The surface this binder covers is a patch of strands and neighbouring loops, rich in aromatic and polar side chains, on a CBM56 domain-containing protein from Streptomyces. The family is known for binding carbohydrates. The binder is a nanobody, a single antibody domain that reaches its target mainly through three loops, CDR1, CDR2 and CDR3. Every structure here is modelled, and every verdict on binding is computed from such models, not measured at the bench.

Target sequence: MTSGSGTTIWFAPQGFQASFVTVQYRIDGGQPQNHFLSYDSADRRWELPVQVPAGATVTYFFHYQPTTQTSQITTPTYTWKAA

Starting binder: QVQLQESGGGLVQAGGSLRLSCAASGSIVGLYYHGWYRQAPGKQRELLASINPGGYTNYADSVKDRFTISRDNAKNTVYLQINSLKPEDTAVYYCNSISLSGSGELHFYWGQGTQVTVSS

Co-folded model of the target and the binder:
């Protein structure tokens, strides 16, 4: 994940396909932002462009549904610090 | 409150085609995830096709060459074109929509289903 203006949060399935992917993220522990990601076939990953100020801390986690099932999975929370 | 209504099912001979429609209340079709599922008697409901708010589509391997999901935001309707139908495609077909709340909750909405019966 890169940082700065136009930074992208991404989710790349390993060994499976997803029907949908959502993210909840917070910048510096602020208000939660909740979005569906869009699949980028060129990069083979789900993406969400975000605006992240320099020096901010982003925490985020995903919900996703594998195409092989009708139930959803929630990932652990990840942390990333923008330069 | 979202309400979904499927239509376009019916009796069709093998090799035939149908277009299923899912009309949604309110202007949600471009904003929500939508999926088409089917359930045959005695079987679990299976995902066939989906379309995300960004327009990304996905298909089950068993139908990917025969089925096409699409949407018309002006008509607030999601479609499933089902071609080259086989008797094993006989099932009730359901559409669903998924909303994502500001708190991150996923809410699932289902239509009542439309029957597709494929004769040999």
């Amino acid at each position: 994940m890169t940082s700065g203006s136009g930074t992208t949060i991404w989710f790349a399935p390993q060994g499976f396909q997803a029907s949908f992917v959502t993210v909840q993220y917070r910048i510096d522990g602020g208000q939660p932002q909740n979005h569906f990601l869009s699949y980028d076939s060129a990069d083979r990953r789900w993406e969400l462009p975000v605006q992240v100020p320099a020096g901010a801390t982003v925490t985020y986690f995903f919900h996703y549904q594998p195409t092989t099932q009708t139930s959803q999975i929630t990932t652990p929370t990840y942390t990333w610090k923008a330069a | 409150q979202v309400q979904l209504q499927e239509s376009g099912g019916g009796l069709v001979q093998a090799g035939g085609s149908l277009r299923l429609s899912c009309a949604a209340s309110g202007s949600i079709v471009g904003l929500y995830y939508h999926g088409w599922y089917r359930q045959a008697p005695g079987k679990q409901r299976e995902l066939l096709a989906s379309i995300n708010p960004g327009g990304y589509t996905n298909y089950a391997d068993s139908v990917k060459d025969r089925f096409t999901i699409s949407r018309d935001n002006a008509k607030n309707t999601v479609y499933l074109q089902i071609n080259s139908l086989k008797p094993e495609d006989t099932a009730v077909y359901y559409c669903n929509s998924i909303s994502l709340s500001g708190s991150g909750e996923l809410h699932f909405y289902w239509g009542q289903g439309t029957q597709v019966t494929v004769s040999s």

Residues are numbered sequentially along each chain. On the target, F20, F36, Y39 and W46 offer aromatic surface, while Q24, N34, Q65 and Q72 offer polar groups. In the starting model, binder Y33 in CDR1 lies against target S19, F20 and F36. Binder Y56 in CDR2 covers Y39 and W46, and binder L100 in CDR3 sits among T22, N34, H35 and F36. Each trial below changes the running best, which at first is the starting binder.

Trial 1 concerns CDR2. Is the P53V variant worse at binding the target than the running best?

Result: No, the two are predicted to be about equivalent, and the running best stays as it is. Binder P53 rests on target F36, whereas V53 makes no steady contact with the target. Both side chains are small and nonpolar, and this contact at F36 seems to contribute little.

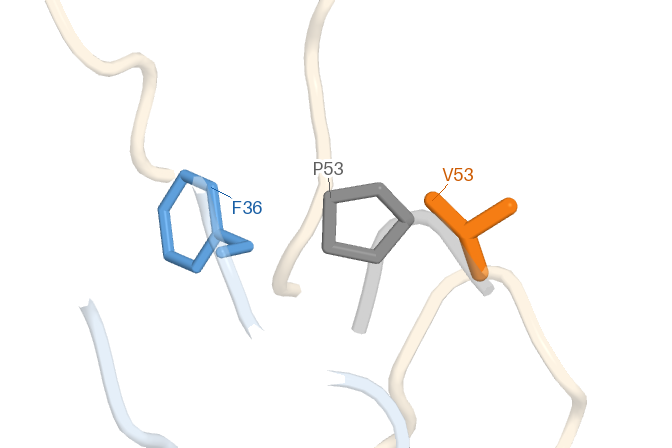
Close-up of P53V, with the old side chain in gray, the new one in orange and target residue F36 in blue. Throughout, dashed lines are the polar contacts of just the one model drawn; only those that persist from model to model count as bonds in the text.

Trial 2 stays in CDR2. Does the Y56L variant hold on to the target more tightly?

Result: Seemingly not; its grip is predicted to loosen, so Y56 is kept. The tyrosine lies against target Y39 and W46, while the position of L56 cannot be modelled with confidence. Leucine is greasy but has no aromatic ring, which may be what this aromatic pair favors.

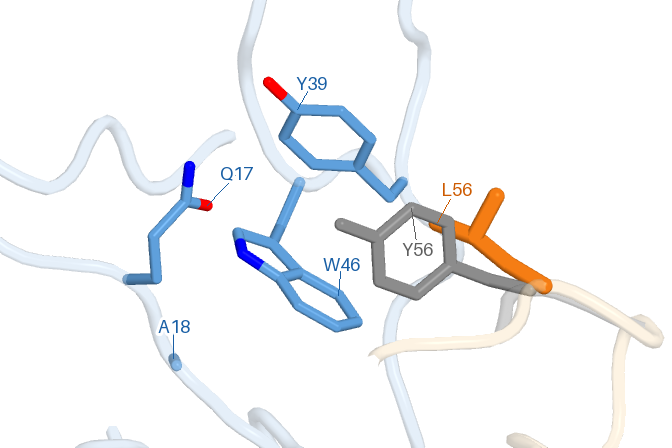
Close-up of Y56L, laid onto the earlier design's pose, with target residues Q17, A18, Y39 and W46.

Trial 3 moves to CDR3. What's the binding outcome of F108Y?

Result: An improvement, by prediction, and F108Y enters the running best. Binder F108 only rests on target Q72. Y108 hydrogen-bonds to the side chains of Q65 and Q72 and to the backbone of Q72. Elsewhere, binder G104 gains a backbone hydrogen bond to H63 and L106 reaches Q72, though N58 loses its bond to the backbone of A18. The likely reason is that tyrosine keeps the ring and adds a hydroxyl suited to these polar glutamines.

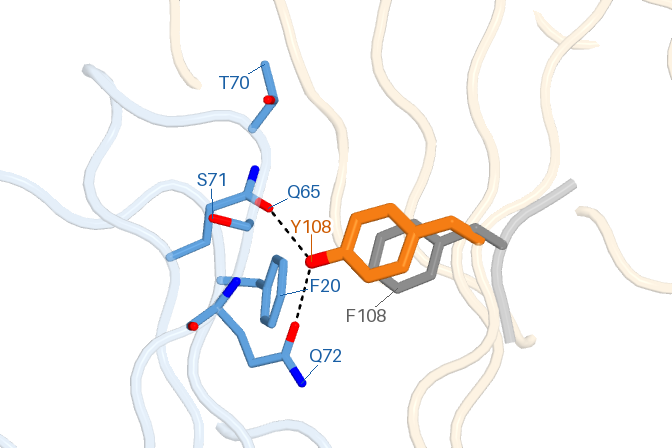
Close-up of F108Y, with target residues F20, Q65, T70, S71 and Q72.

Trial 4 returns to CDR2. Suppose N58Y were introduced into the binder. What would happen to its binding?

Result: It would likely improve, the models suggest, and N58Y joins F108Y in the running best. In that background, N58 makes only glancing contact with target Q17, A18, S19 and T67. Y58 settles firmly against Q17 and T67. The larger aromatic side chain presumably offers more surface to this edge of the target than the short asparagine does.

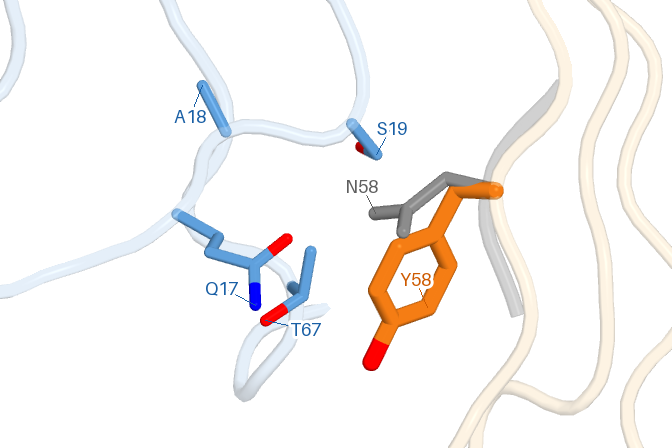
Close-up of N58Y, with target residues Q17, A18, S19 and T67.

Trial 5 looks at CDR1. Is the Y32S variant worse at binding the target than the running best?

Result: No, it is predicted to be about equivalent, and the running best is unchanged. Binder Y32 has no steady contact with the target, so little is given up. The small S32 does come to rest on target F36, but a short polar side chain probably gains little from an aromatic ring.

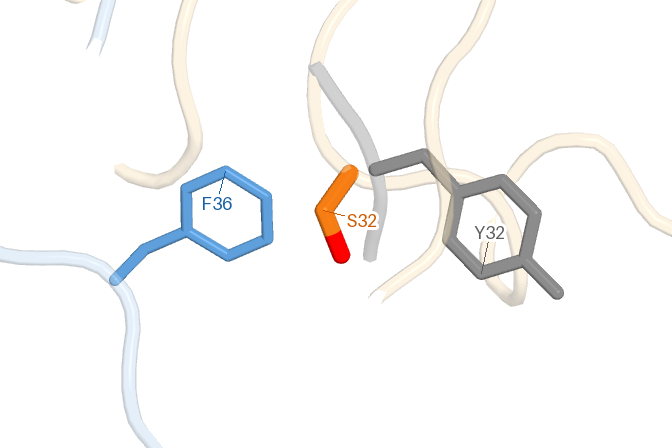
Close-up of Y32S, with target residue F36.

Trial 6 puts an acid into CDR2. Does the S50D variant hold on to the target more tightly?

Result: Seemingly not; its grip is predicted to loosen greatly, and S50 stays. The serine only grazes target S19. D50 forms a salt bridge with target R26, but the whole binder is modelled in a different pose. An attractive pair of charges evidently does not make up for the change, perhaps because a charged group fits poorly where the serine sat.

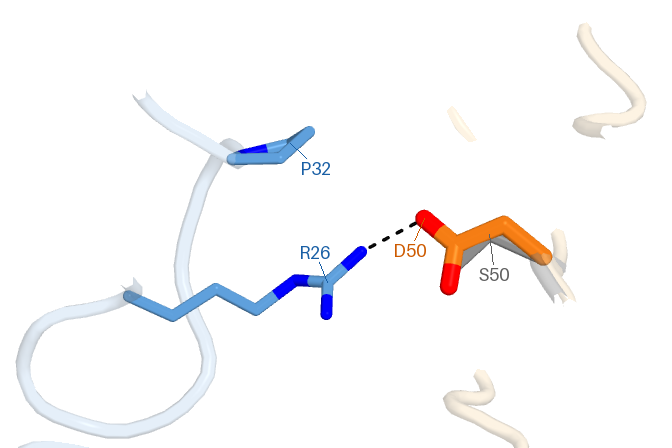
Close-up of S50D, with the old binder laid onto the new pose and target residues R26 and P32.

Trial 7 puts an acid into CDR1. What's the binding outcome of Y33D?

Result: A large reduction, by prediction, so Y33 is retained. The tyrosine lies against target S19, F20 and F36, while D33 has no reliably modelled position. Aspartate is small and charged, so it is a poor substitute for an aromatic ring beside two phenylalanines.

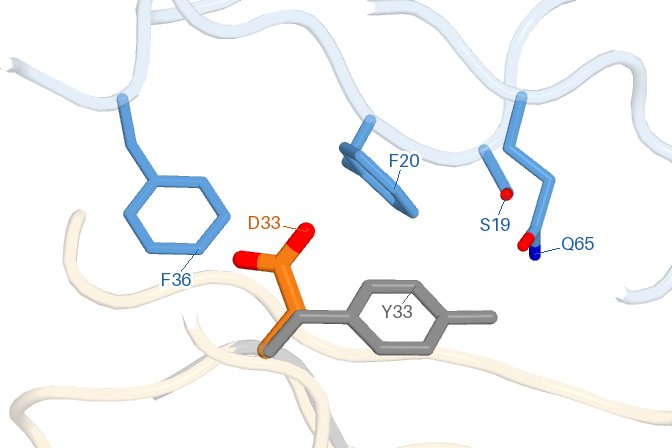
Close-up of Y33D, laid onto the earlier design's pose, with target residues S19, F20, F36 and Q65.

Trial 8 revisits position 56. Suppose Y56S were introduced into the binder. What would happen to its binding?

Result: It would probably weaken, according to the models, and Y56 remains. In place of the tyrosine's broad contact with target Y39 and W46, S56 merely brushes S38 and Y39. Binder N52 also loses its contact with W46. Serine is probably too small to cover this aromatic surface; leucine, tried earlier, is larger but also lacks a ring.

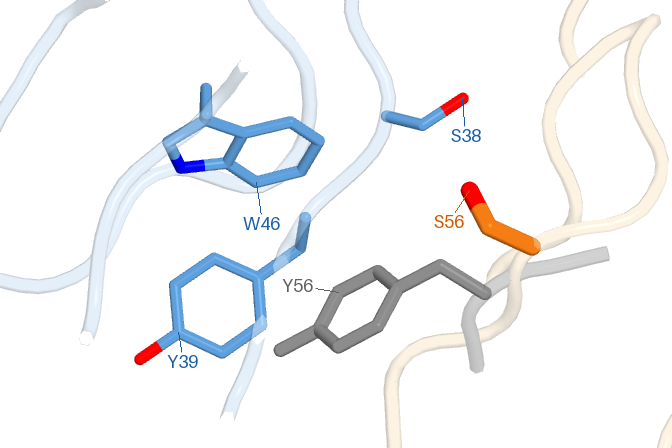
Close-up of Y56S, with target residues S38, Y39 and W46.

Trial 9 changes a glycine in CDR3. Is the G104T variant worse at binding the target than the running best?

Result: Yes, it is predicted to be far worse, and G104 is kept. Position 104 itself has only light contact with target Q24 and N34 either way, losing a light touch on H63. The larger losses lie elsewhere: binder L47 leaves T67, L106 leaves Q72, and Y108 gives up its hydrogen bond to Q65. A new backbone bond from S103 to N34 and contact between Y108 and Q72 do not compensate. Glycine's lack of a side chain may be what this spot needs.

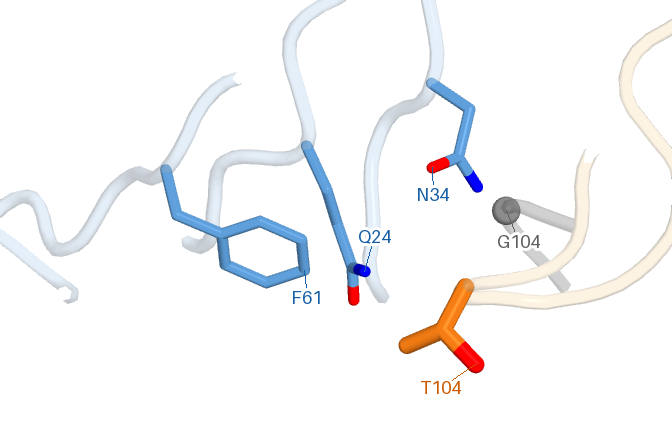
Close-up of G104T, with target residues Q24, N34 and F61.

Trial 10 tests the newer tyrosine in CDR2. Does the Y58D variant hold on to the target more tightly?

Result: Seemingly not; its grip is predicted to loosen greatly, and Y58 stays. The tyrosine rests on target Q17 and T67, but D58 has no steady contact. Binder N52 also loses its hydrogen bond to the backbone of S19, while L31 gains contact with F36. The short, charged aspartate probably cannot replace the tyrosine's surface.

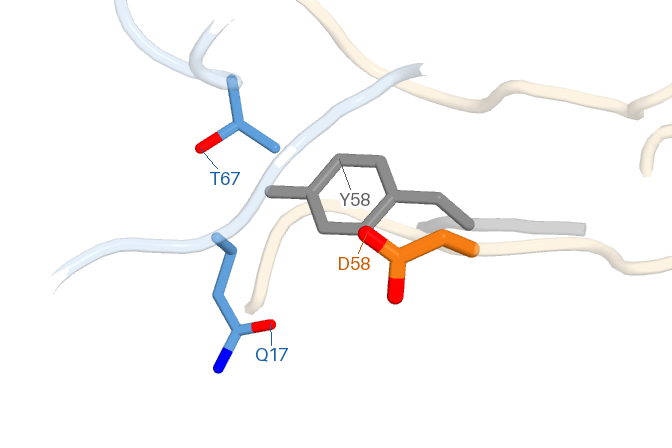
Close-up of Y58D, with target residues Q17 and T67.

Trial 11 combines one substitution in CDR2 with two in CDR3. What's the binding outcome of N52K+L100I+Y108I?

Result: A large reduction, by prediction, and none of the three is carried forward. Binder N52 bonds to the backbone of target S19 and touches W46; L100 sits among T22, N34, H35 and F36; Y108 bonds to Q65 and Q72 and lies on S71. None of the replacements can be placed with confidence. Isoleucine at 108 cannot form the tyrosine's side-chain hydrogen bonds, but the trial does not show how much each substitution contributes.

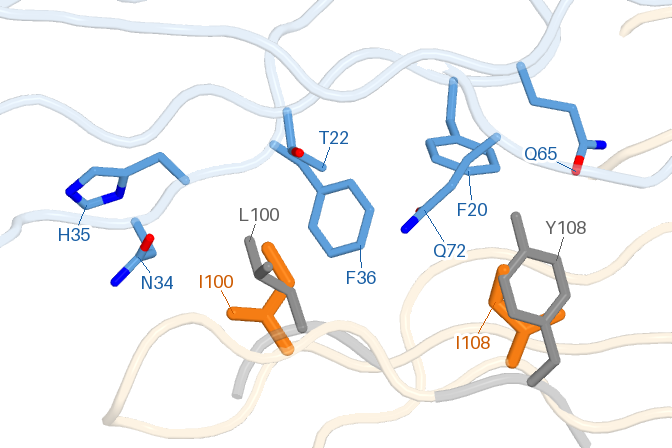
Close-up of L100I and Y108I, with target residues F20, T22, N34, H35, F36, Q65 and Q72.

Trial 12 spans CDR1 and CDR3. Suppose V29I+G102D+Y108F were introduced into the binder. What would happen to its binding?

Result: It would probably weaken, the models suggest, and the running best stands. Binder residue 29 has no steady target contact before or after, and residue 102 keeps its backbone hydrogen bond to target N34. F108 retains contact with Q72 but loses the hydrogen bonds made by Y108, and L106 no longer reaches Q72. The missing hydroxyl is a plausible cause, in line with the earlier gain from F108Y, though the added charge at 102 cannot be ruled out.

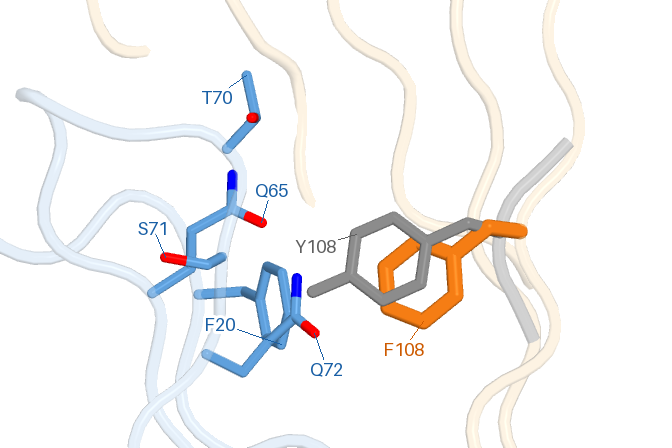
Close-up of Y108F, with target residues F20, Q65, T70, S71 and Q72.

Trial 13 takes position 52 alone. Is the N52H variant worse at binding the target than the running best?

Result: Yes, it is predicted to be worse, and N52 is kept. Yet H52 still bonds to the backbone of target S19, still touches W46, and adds contact with F20. The contacts do not explain this result.

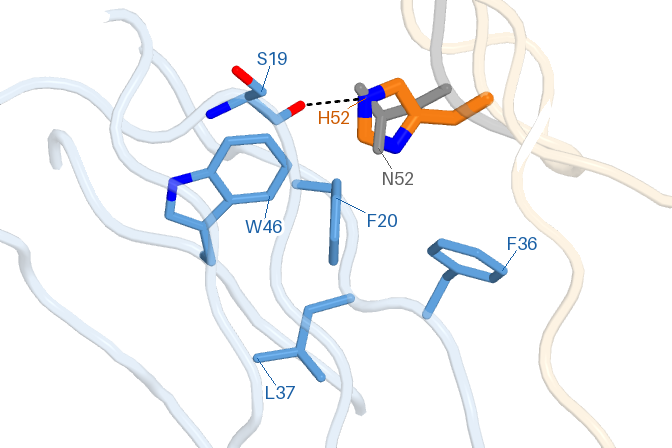
Close-up of N52H, with target residues S19, F20, F36, L37 and W46.

Trial 14 brings bulk and charge to CDR1 and CDR3. Does the Y33R+G104W+L106R variant hold on to the target more tightly?

Result: Seemingly not; its grip is predicted to loosen greatly, and all three are dropped. Binder Y33 lies against target S19, F20 and F36, L106 against F20, H63 and Q72, and G104 makes light contact nearby. None of the new side chains has a dependable modelled position. Placing two positive charges where nonpolar contact prevailed is a likely problem, but the shares of the three cannot be separated.

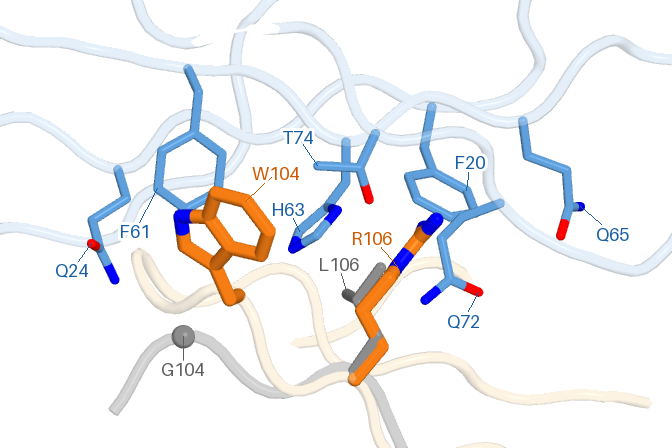
Close-up of G104W and L106R, laid onto the earlier design's pose, with target residues F20, Q24, F61, H63, Q65, Q72 and T74.

Trial 15 swaps one aromatic residue for another in CDR1. What's the binding outcome of Y33W?

Result: A reduction, by prediction, so Y33 stays. W33 still lies against target S19, F20 and F36, and binder L47 gains contact with S19. However, N52 loses both its bond to the S19 backbone and its contact with W46, and Y58 leaves T67. Tryptophan's greater size may disturb these neighbours.

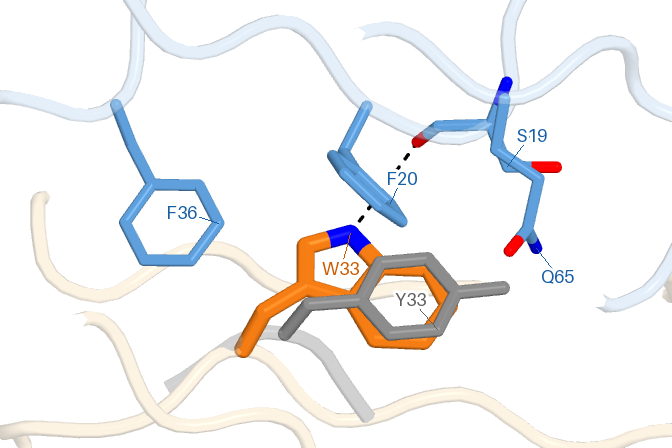
Close-up of Y33W, with target residues S19, F20, F36 and Q65.

Trial 16 joins CDR1 and CDR3. Suppose Y32S+I98V+G102S were introduced into the binder. What would happen to its binding?

Result: It would likely improve, the models suggest, and all three enter the running best. S32 only skims target F36, V98 keeps the contact with F20, and S102 keeps the backbone hydrogen bond to N34. Y108 even loses its bond to the Q72 side chain, so the contacts do not account for the gain. Y32S alone made little difference, which points to I98V, G102S or the combination, without telling them apart.

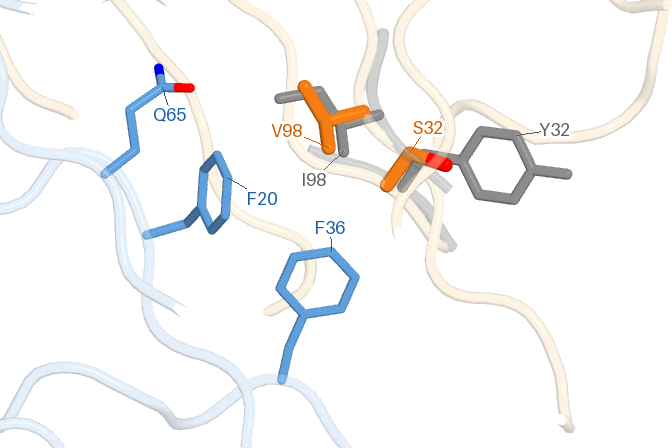
Close-up of I98V and Y32S, with target residues F20, F36 and Q65.

This last running best is the overall best, predicted to bind far better than the starting binder. It carries Y32S, N58Y, I98V, G102S and F108Y.

Final binder: QVQLQESGGGLVQAGGSLRLSCAASGSIVGLSYHGWYRQAPGKQRELLASINPGGYTYYADSVKDRFTISRDNAKNTVYLQINSLKPEDTAVYYCNSVSLSSSGELHYYWGQGTQVTVSS

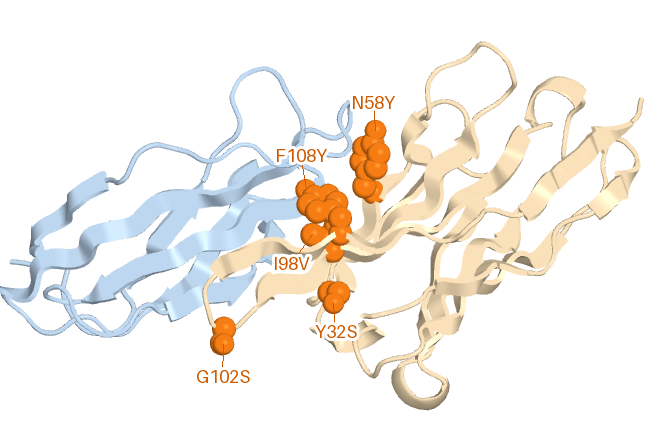
The whole final complex, with the target in pale blue, the binder in pale orange and the side chains that differ from the start as orange spheres.

What does this target want from a binder? The predictions favor aromatic side chains at key points. Tyrosine at 33 suits target S19, F20 and F36: aspartate fares far worse there, and even tryptophan falls short. Tyrosine at 56 suits Y39 and W46 better than leucine or serine does. Tyrosine at 58 covers Q17 and T67 better than asparagine, and far better than aspartate. At 108, tyrosine's hydroxyl serves Q65 and Q72 in a way phenylalanine cannot.

Other positions call for restraint. Glycine is favored over threonine at 104, serine over aspartate at 50, and asparagine over histidine at 52, though the contacts leave that last preference unexplained. Leucines at 100 and 106 make broad contact, but they were replaced only in combinations, so their separate worth is unsettled. Positions 32 and 53 look tolerant of the single changes tried. Valine at 98 and serine at 102 are favored only as part of a set. Above all, the predictions advise against acids at 33, 50 and 58, and against trusting a new salt bridge if the binder must shift its pose to make it.